# Designing a nanobody against a Salibacter viral A-type inclusion protein

The target is annotated as a viral A-type inclusion protein from Salibacter, and the sequence may cover just one domain: MKKIITGVAILALAACGNSSSKKNDENQGERKKLMEDVMALHDKYMPQMDSLKNLNNRLGTQLDSVVKDSAMTIEFENARTQLENASEGMMDWMRNFEKPADSVKKEEAINYLNDQKQLMENVGVEMEKSMHRADSLLNLSKKK

The starting nanobody, numbered sequentially along the chain, is: EVQLVESGGGLVQAGGSLRLSCVASGITFGSYWTAWYRQPPGNERDWVATIFSGFTSYADSVKGRFTVSRDNAKNTLYLQMNSLEPEDTATYYCWDFRHDIWGQGTLVTVSS

All structures and binding outcomes here come from a model, and none has been measured.

## Round 1: W33→N

With W33→N in the binder's CDR1, the predicted effect is negative. The tryptophan lies against M39, H42, W93, M94 and F97 of the target, a largely hydrophobic patch of methionines and rings. The asparagine variant cannot be placed with confidence, so there are no new contacts to compare. A small, polar amide is probably a poor cover for that surface. The starting design remains the template, meaning the best design so far and the base for the next mutation.

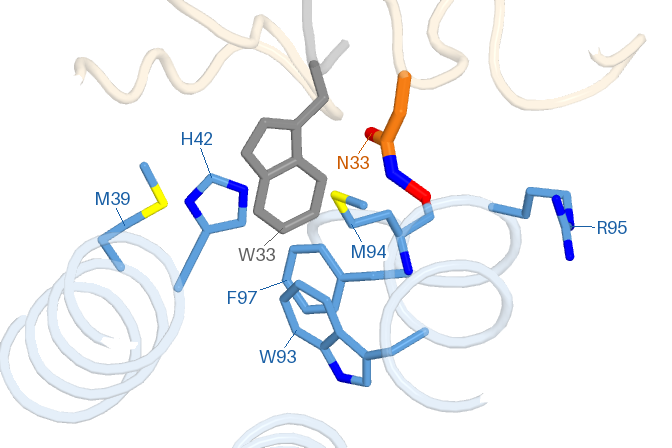
W33→N beside target M39, H42, W93, M94 and F97, with the old side chain gray, the new one orange and the target's residues blue. Dashes in these pictures mark polar contacts in a single prediction; a bond that most other predictions lack is treated as absent in the text.

## Round 2: F97→G

Replacing the binder's CDR3 residue F97 with glycine sends computed binding sharply up. The phenylalanine rested on target M91, M94 and R95, whereas glycine only grazes R95. Elsewhere, the binder's framework residue D46 comes to pack against target D50.

These contacts don't explain such a large gain. Glycine may relieve crowding or let the loop settle more comfortably, but that is an inference. F97→G goes into the template.

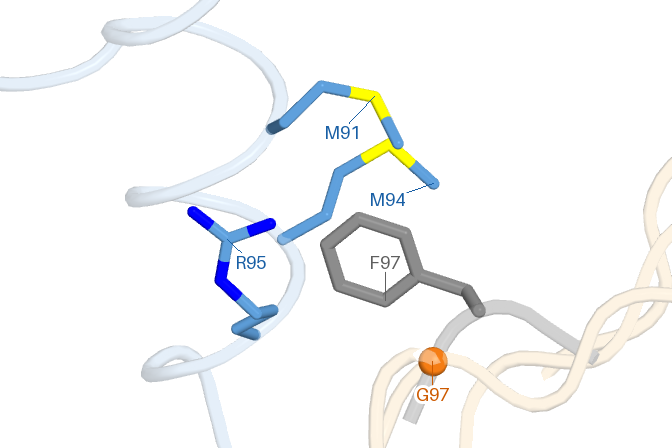
Binder mutation F97→G beside target M91, M94 and R95.

## Round 3: W33→F/G97→F

The pair W33→F/G97→F leaves computed binding about level. F33 covers the same target patch as tryptophan, but it has no ring NH and loses the hydrogen bond W33 makes to the M94 backbone in this template. The restored binder F97 sits on target M91 and M94. Binder F52 gains contact with M39, while binder W95 loses M94 and D46 stops packing on D50.

So phenylalanine at 97 is tolerable when 33 is also phenylalanine. Perhaps the trouble in the starting design is having both W33 and F97 crowded around target M94. The template is unchanged.

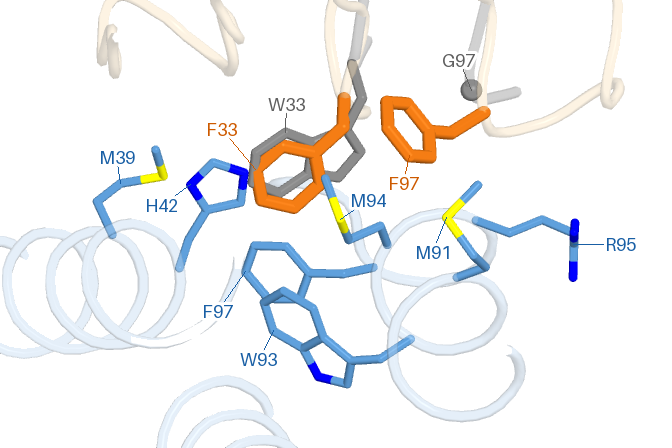
W33→F/G97→F with target M39, H42, M91, W93, M94, R95 and F97.

## Round 4: G54→D

Computed binding goes down with G54→D in CDR2. The glycine has no consistent target contact, and the aspartate only brushes target K99, without forming a salt bridge. Nearby, binder F52 and F55 pick up target M39 and E36 respectively, while framework W47 loses H42.

The new charge seems to earn little while shifting its neighbors, though the contacts give no clear cause for the drop. G54 stays.

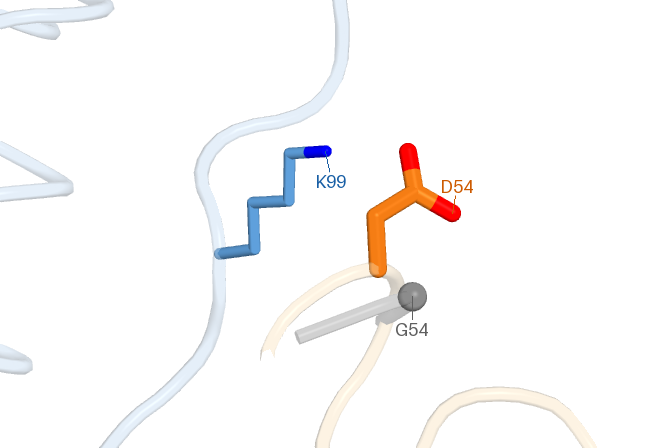
G54→D next to target K99.

## Round 5: W33→A/G97→F

For W33→A/G97→F, the predicted effect is strongly negative. The model finds no reliable binding arrangement, so neither new side chain has contacts worth interpreting.

Round 3 is the useful comparison, because that variant differs only in having phenylalanine at 33. The loss therefore traces to the alanine, whose methyl group presumably cannot fill the space among target M39, H42, W93, M94 and F97. Neither mutation is kept.

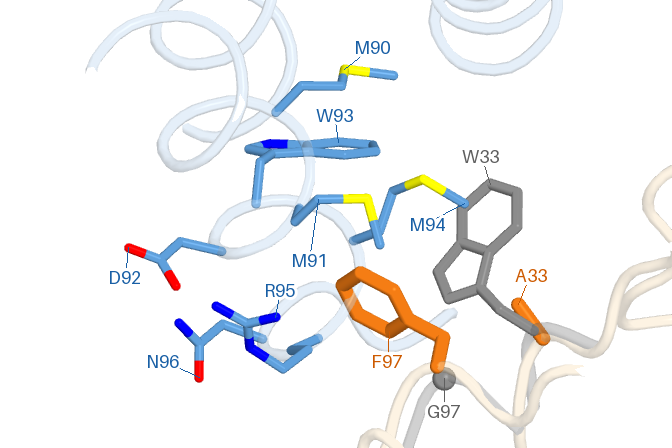
W33→A/G97→F laid onto the earlier design's pose, near target M91, W93, M94 and R95.

## Round 6: F52→I

F52→I in CDR2 has a positive predicted effect. The phenylalanine contacts target F97 and K99, and isoleucine keeps both while also reaching M35 on the helix. Binder S31 gains a backbone-to-backbone hydrogen bond with K99, and the packing between binder D46 and target D50 disappears.

A compact, branched hydrophobe may fit better between the target's helix and loop, allowing CDR1 to approach the loop's backbone. The template now carries F52→I and F97→G.

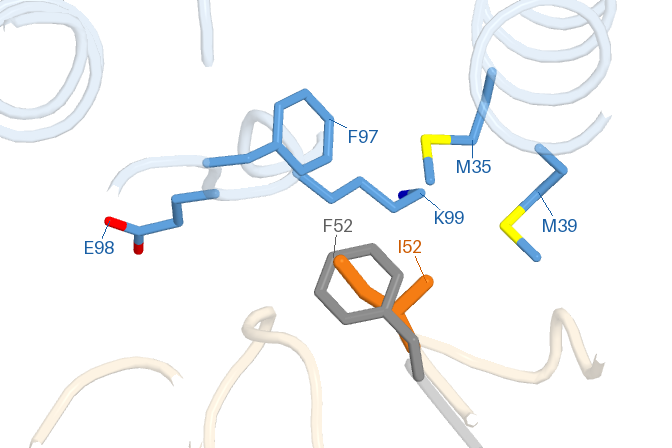
F52→I among target M35, M39, F97, E98 and K99.

## Round 7: R98→V

Changing CDR3 residue R98 to valine brings computed binding down steeply. The arginine makes only glancing contact with target R95, yet without it the model has no confident placement for the binder.

That contact is too slight to explain the result. Losing a positive charge near target E98 could matter, or a β-branched residue could distort CDR3. The template keeps R98.

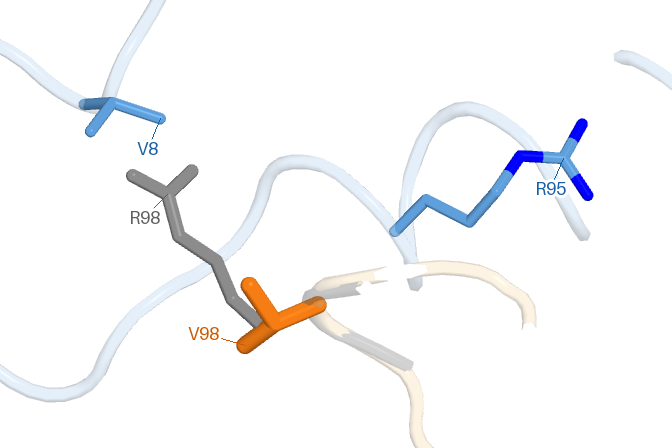
R98→V laid onto the earlier design's pose, with target V8 and R95.

## Round 8: G97→E

The predicted effect of G97→E is large and negative. Where glycine just skims target R95, glutamate presses against M94. Binder R98 gains a salt bridge with target E98, but binder D100 loses its packing on R95.

The likely cost is putting a carboxylate against a methionine, where it gives up water without gaining a charged partner. The new salt bridge next door is not enough to compensate, and G97 stays.

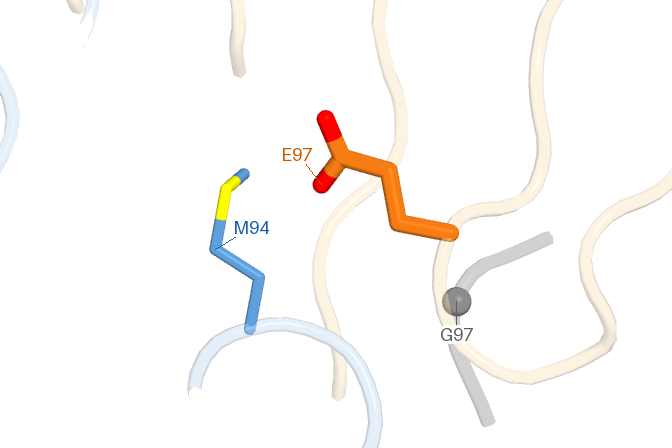
G97→E against target M94.

## Round 9: S57→A

Computed binding falls with S57→A in CDR2. The serine hydroxyl hydrogen-bonds to target D43, while alanine makes only faint contact with M39, H42 and D43. Since the mutation removes just the hydroxyl, the lost hydrogen bond is the simplest explanation. The template retains serine.

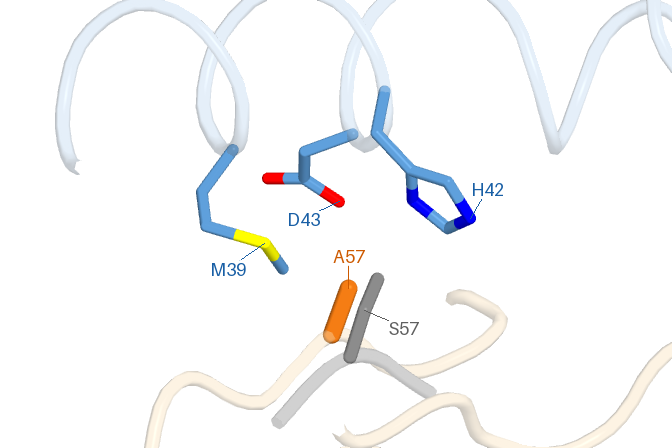
S57→A near target M39, H42 and D43.

## Round 10: S31→N/W33→R

Together, S31→N/W33→R take computed binding far down. In the template, S31 touches target K99 and bonds to its backbone. W33 covers its usual patch plus V38 and bonds to the M94 backbone. The variant yields no trustworthy structure of the complex.

A charged arginine in that hydrophobic patch is the likelier culprit, given rounds 1 and 5, but this round cannot separate the mutations. Both are dropped.

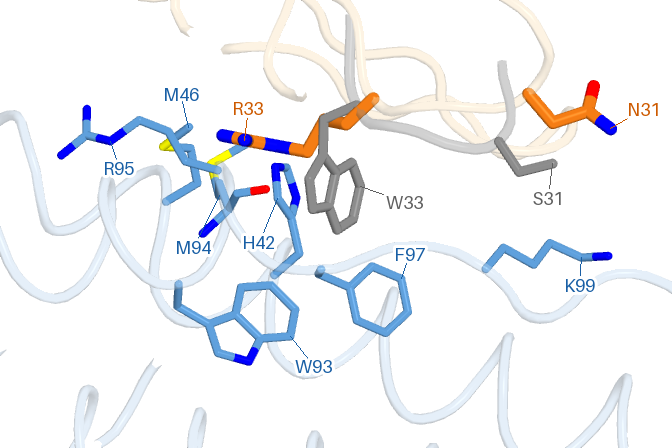
S31→N/W33→R laid onto the earlier design's pose, with target H42, M46, W93, M94, F97 and K99.

## Round 11: W33→F/R98→K

With W33→F/R98→K, computed binding goes up. F33 gives up target V38 and the hydrogen bond to M94, but holds on to M39, H42, W93, M94 and F97. Where R98 hardly met target R95, K98 packs against target E98 and forms a salt bridge with it. Binder I52 also gains M39.

An aromatic ring at 33 appears to be enough without the hydrogen bond, and lysine offers a flexible reach to the acidic loop residue. How the gain divides between them is unknown. Both join the template.

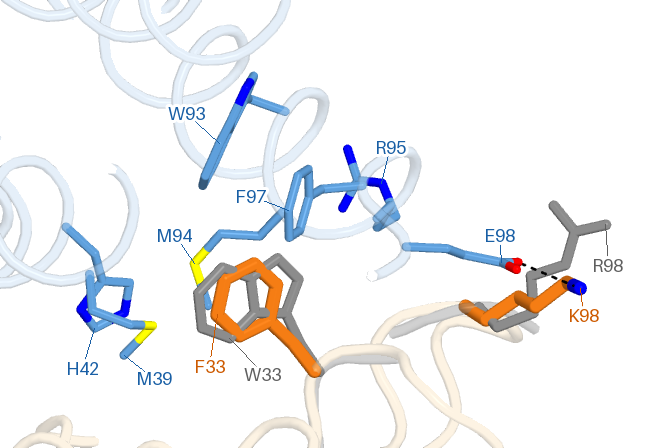
W33→F/R98→K with target M39, H42, W93, M94, F97 and E98.

## Round 12: S57→R

S57→R gives a negative predicted effect. Arginine replaces serine's hydrogen bond to target D43 with a salt bridge and also lies against M39 and H42.

That looks like an upgrade, so the contacts alone don't account for the result. The long side chain may be cramped against the helix, or costly to desolvate. Taken with round 9, this suggests that the site prefers a small hydrogen-bond donor. S57 stays.

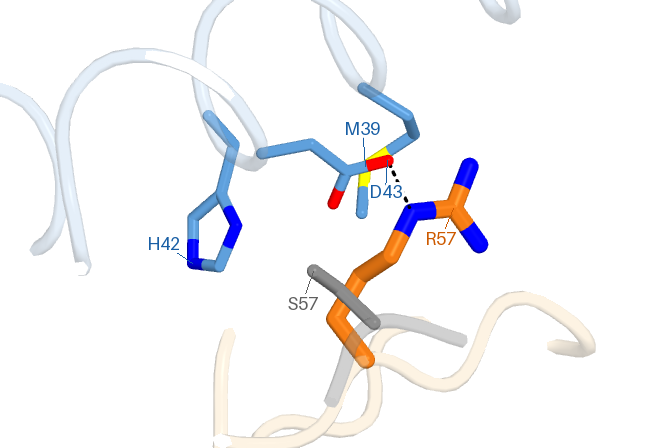
S57→R against target M39, H42 and D43.

## Round 13: S31→P/G54→D

Computed binding is essentially unchanged by S31→P/G54→D. Proline preserves the backbone hydrogen bond to target K99 and adds contact with E98, as does binder Y32. Binder K98, meanwhile, loses both its packing and its salt bridge with E98. D54, like the glycine before it, finds no lasting partner.

Gains and losses around E98 may cancel. The bond to K99 presumably uses the carbonyl of residue 31, since proline has no backbone NH. The template stays as it is.

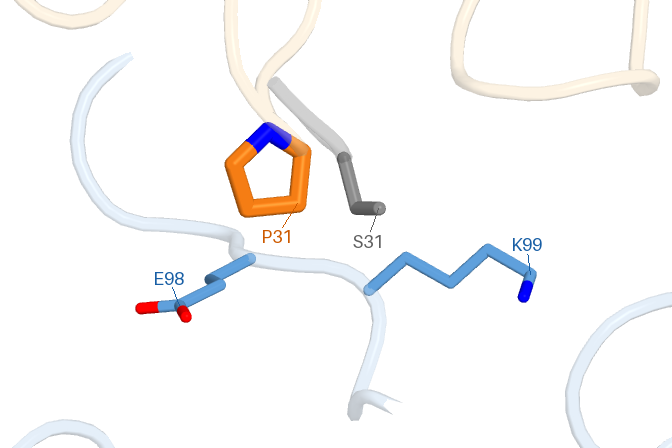
S31→P beside target E98 and K99.

## Round 14: I52→M/S57→Y

The CDR2 pair I52→M/S57→Y has a strongly negative predicted effect. Methionine keeps target M39 and F97 but trades M35 for E98 and K99. Tyrosine leans on M39 and D43 without serine's hydrogen bond. The framework also shifts: binder E44 loses its hydrogen bond to target N57, W47 loses H42, and D46 moves away from the like-charged D50.

Extra bulk in CDR2 may push the binder out of its seating, although neither mutation can be blamed alone. Neither is carried forward.

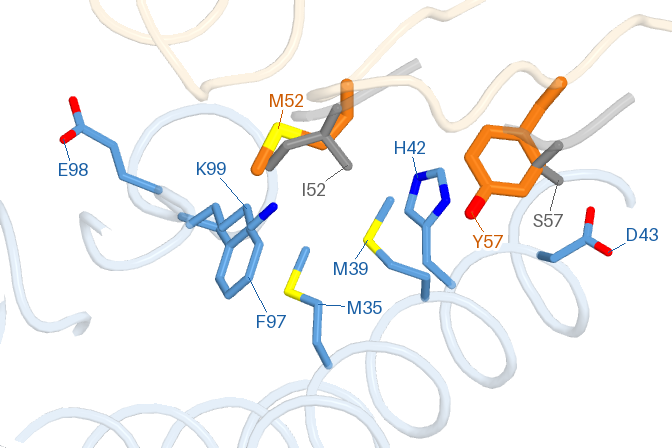
I52→M/S57→Y with target M35, M39, H42, D43, F97, E98 and K99.

## Round 15: S31→Y/S53→D

For S31→Y/S53→D, the predicted effect is neutral. Y31 maintains the backbone bond to target K99 and adds packing against it. In CDR2, D53 keeps serine's contact with K99 and adds a salt bridge.

The added contacts bring no net benefit, perhaps because a flexible loop lysine is already well served by water. The template is unchanged.

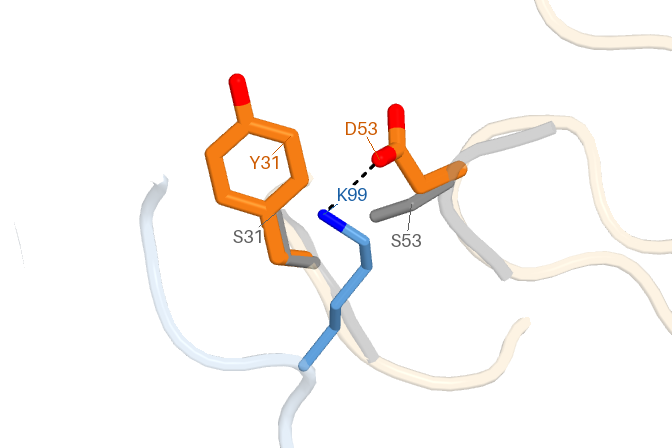
S31→Y/S53→D around target K99.

## What this target wants from a binder

The best design overall comes from round 11 and carries W33→F/F52→I/F97→G/R98→K. Its computed binding is far above that of the start, and its interface is predicted with confidence.

Its sequence is: EVQLVESGGGLVQAGGSLRLSCVASGITFGSYFTAWYRQPPGNERDWVATIISGFTSYADSVKGRFTVSRDNAKNTLYLQMNSLEPEDTATYYCWDGKHDIWGQGTLVTVSS

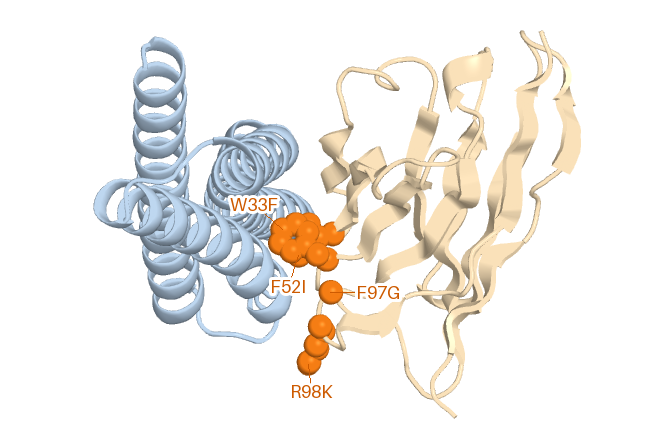
The whole final complex, with the target pale blue, the binder pale orange and the side chains that differ from the start as orange spheres.

The predictions favor an aromatic ring at binder position 33, covering target M39, H42, W93, M94 and F97. Phenylalanine and tryptophan both serve, while every variant with a small, polar or charged residue there fares worse. Beside it, they favor a compact hydrophobe such as isoleucine at 52, against target M35, M39 and F97, and serine at 57 to hydrogen-bond with target D43.

In CDR3, the modelled preference is for glycine at 97, with phenylalanine tolerated alongside F33, and for a long, basic side chain at 98 near target E98. Position 31 bonds to target K99 through its backbone and appears to accept quite different side chains.

Other contacts complete the predicted interface but are never tested by mutation. Binder Y37 and W47 cover target M46, F55 lies on M35, E36 and M39, W95 rests on M91, M94 and R95, and D100 pairs with R95.

The predictions argue against glutamate at 97, valine at 98, and either removing the hydroxyl or adding bulk at 57. They also give little reason to chase salt bridges for their own sake: new ones appear in rounds 8, 12 and 15 without raising computed binding.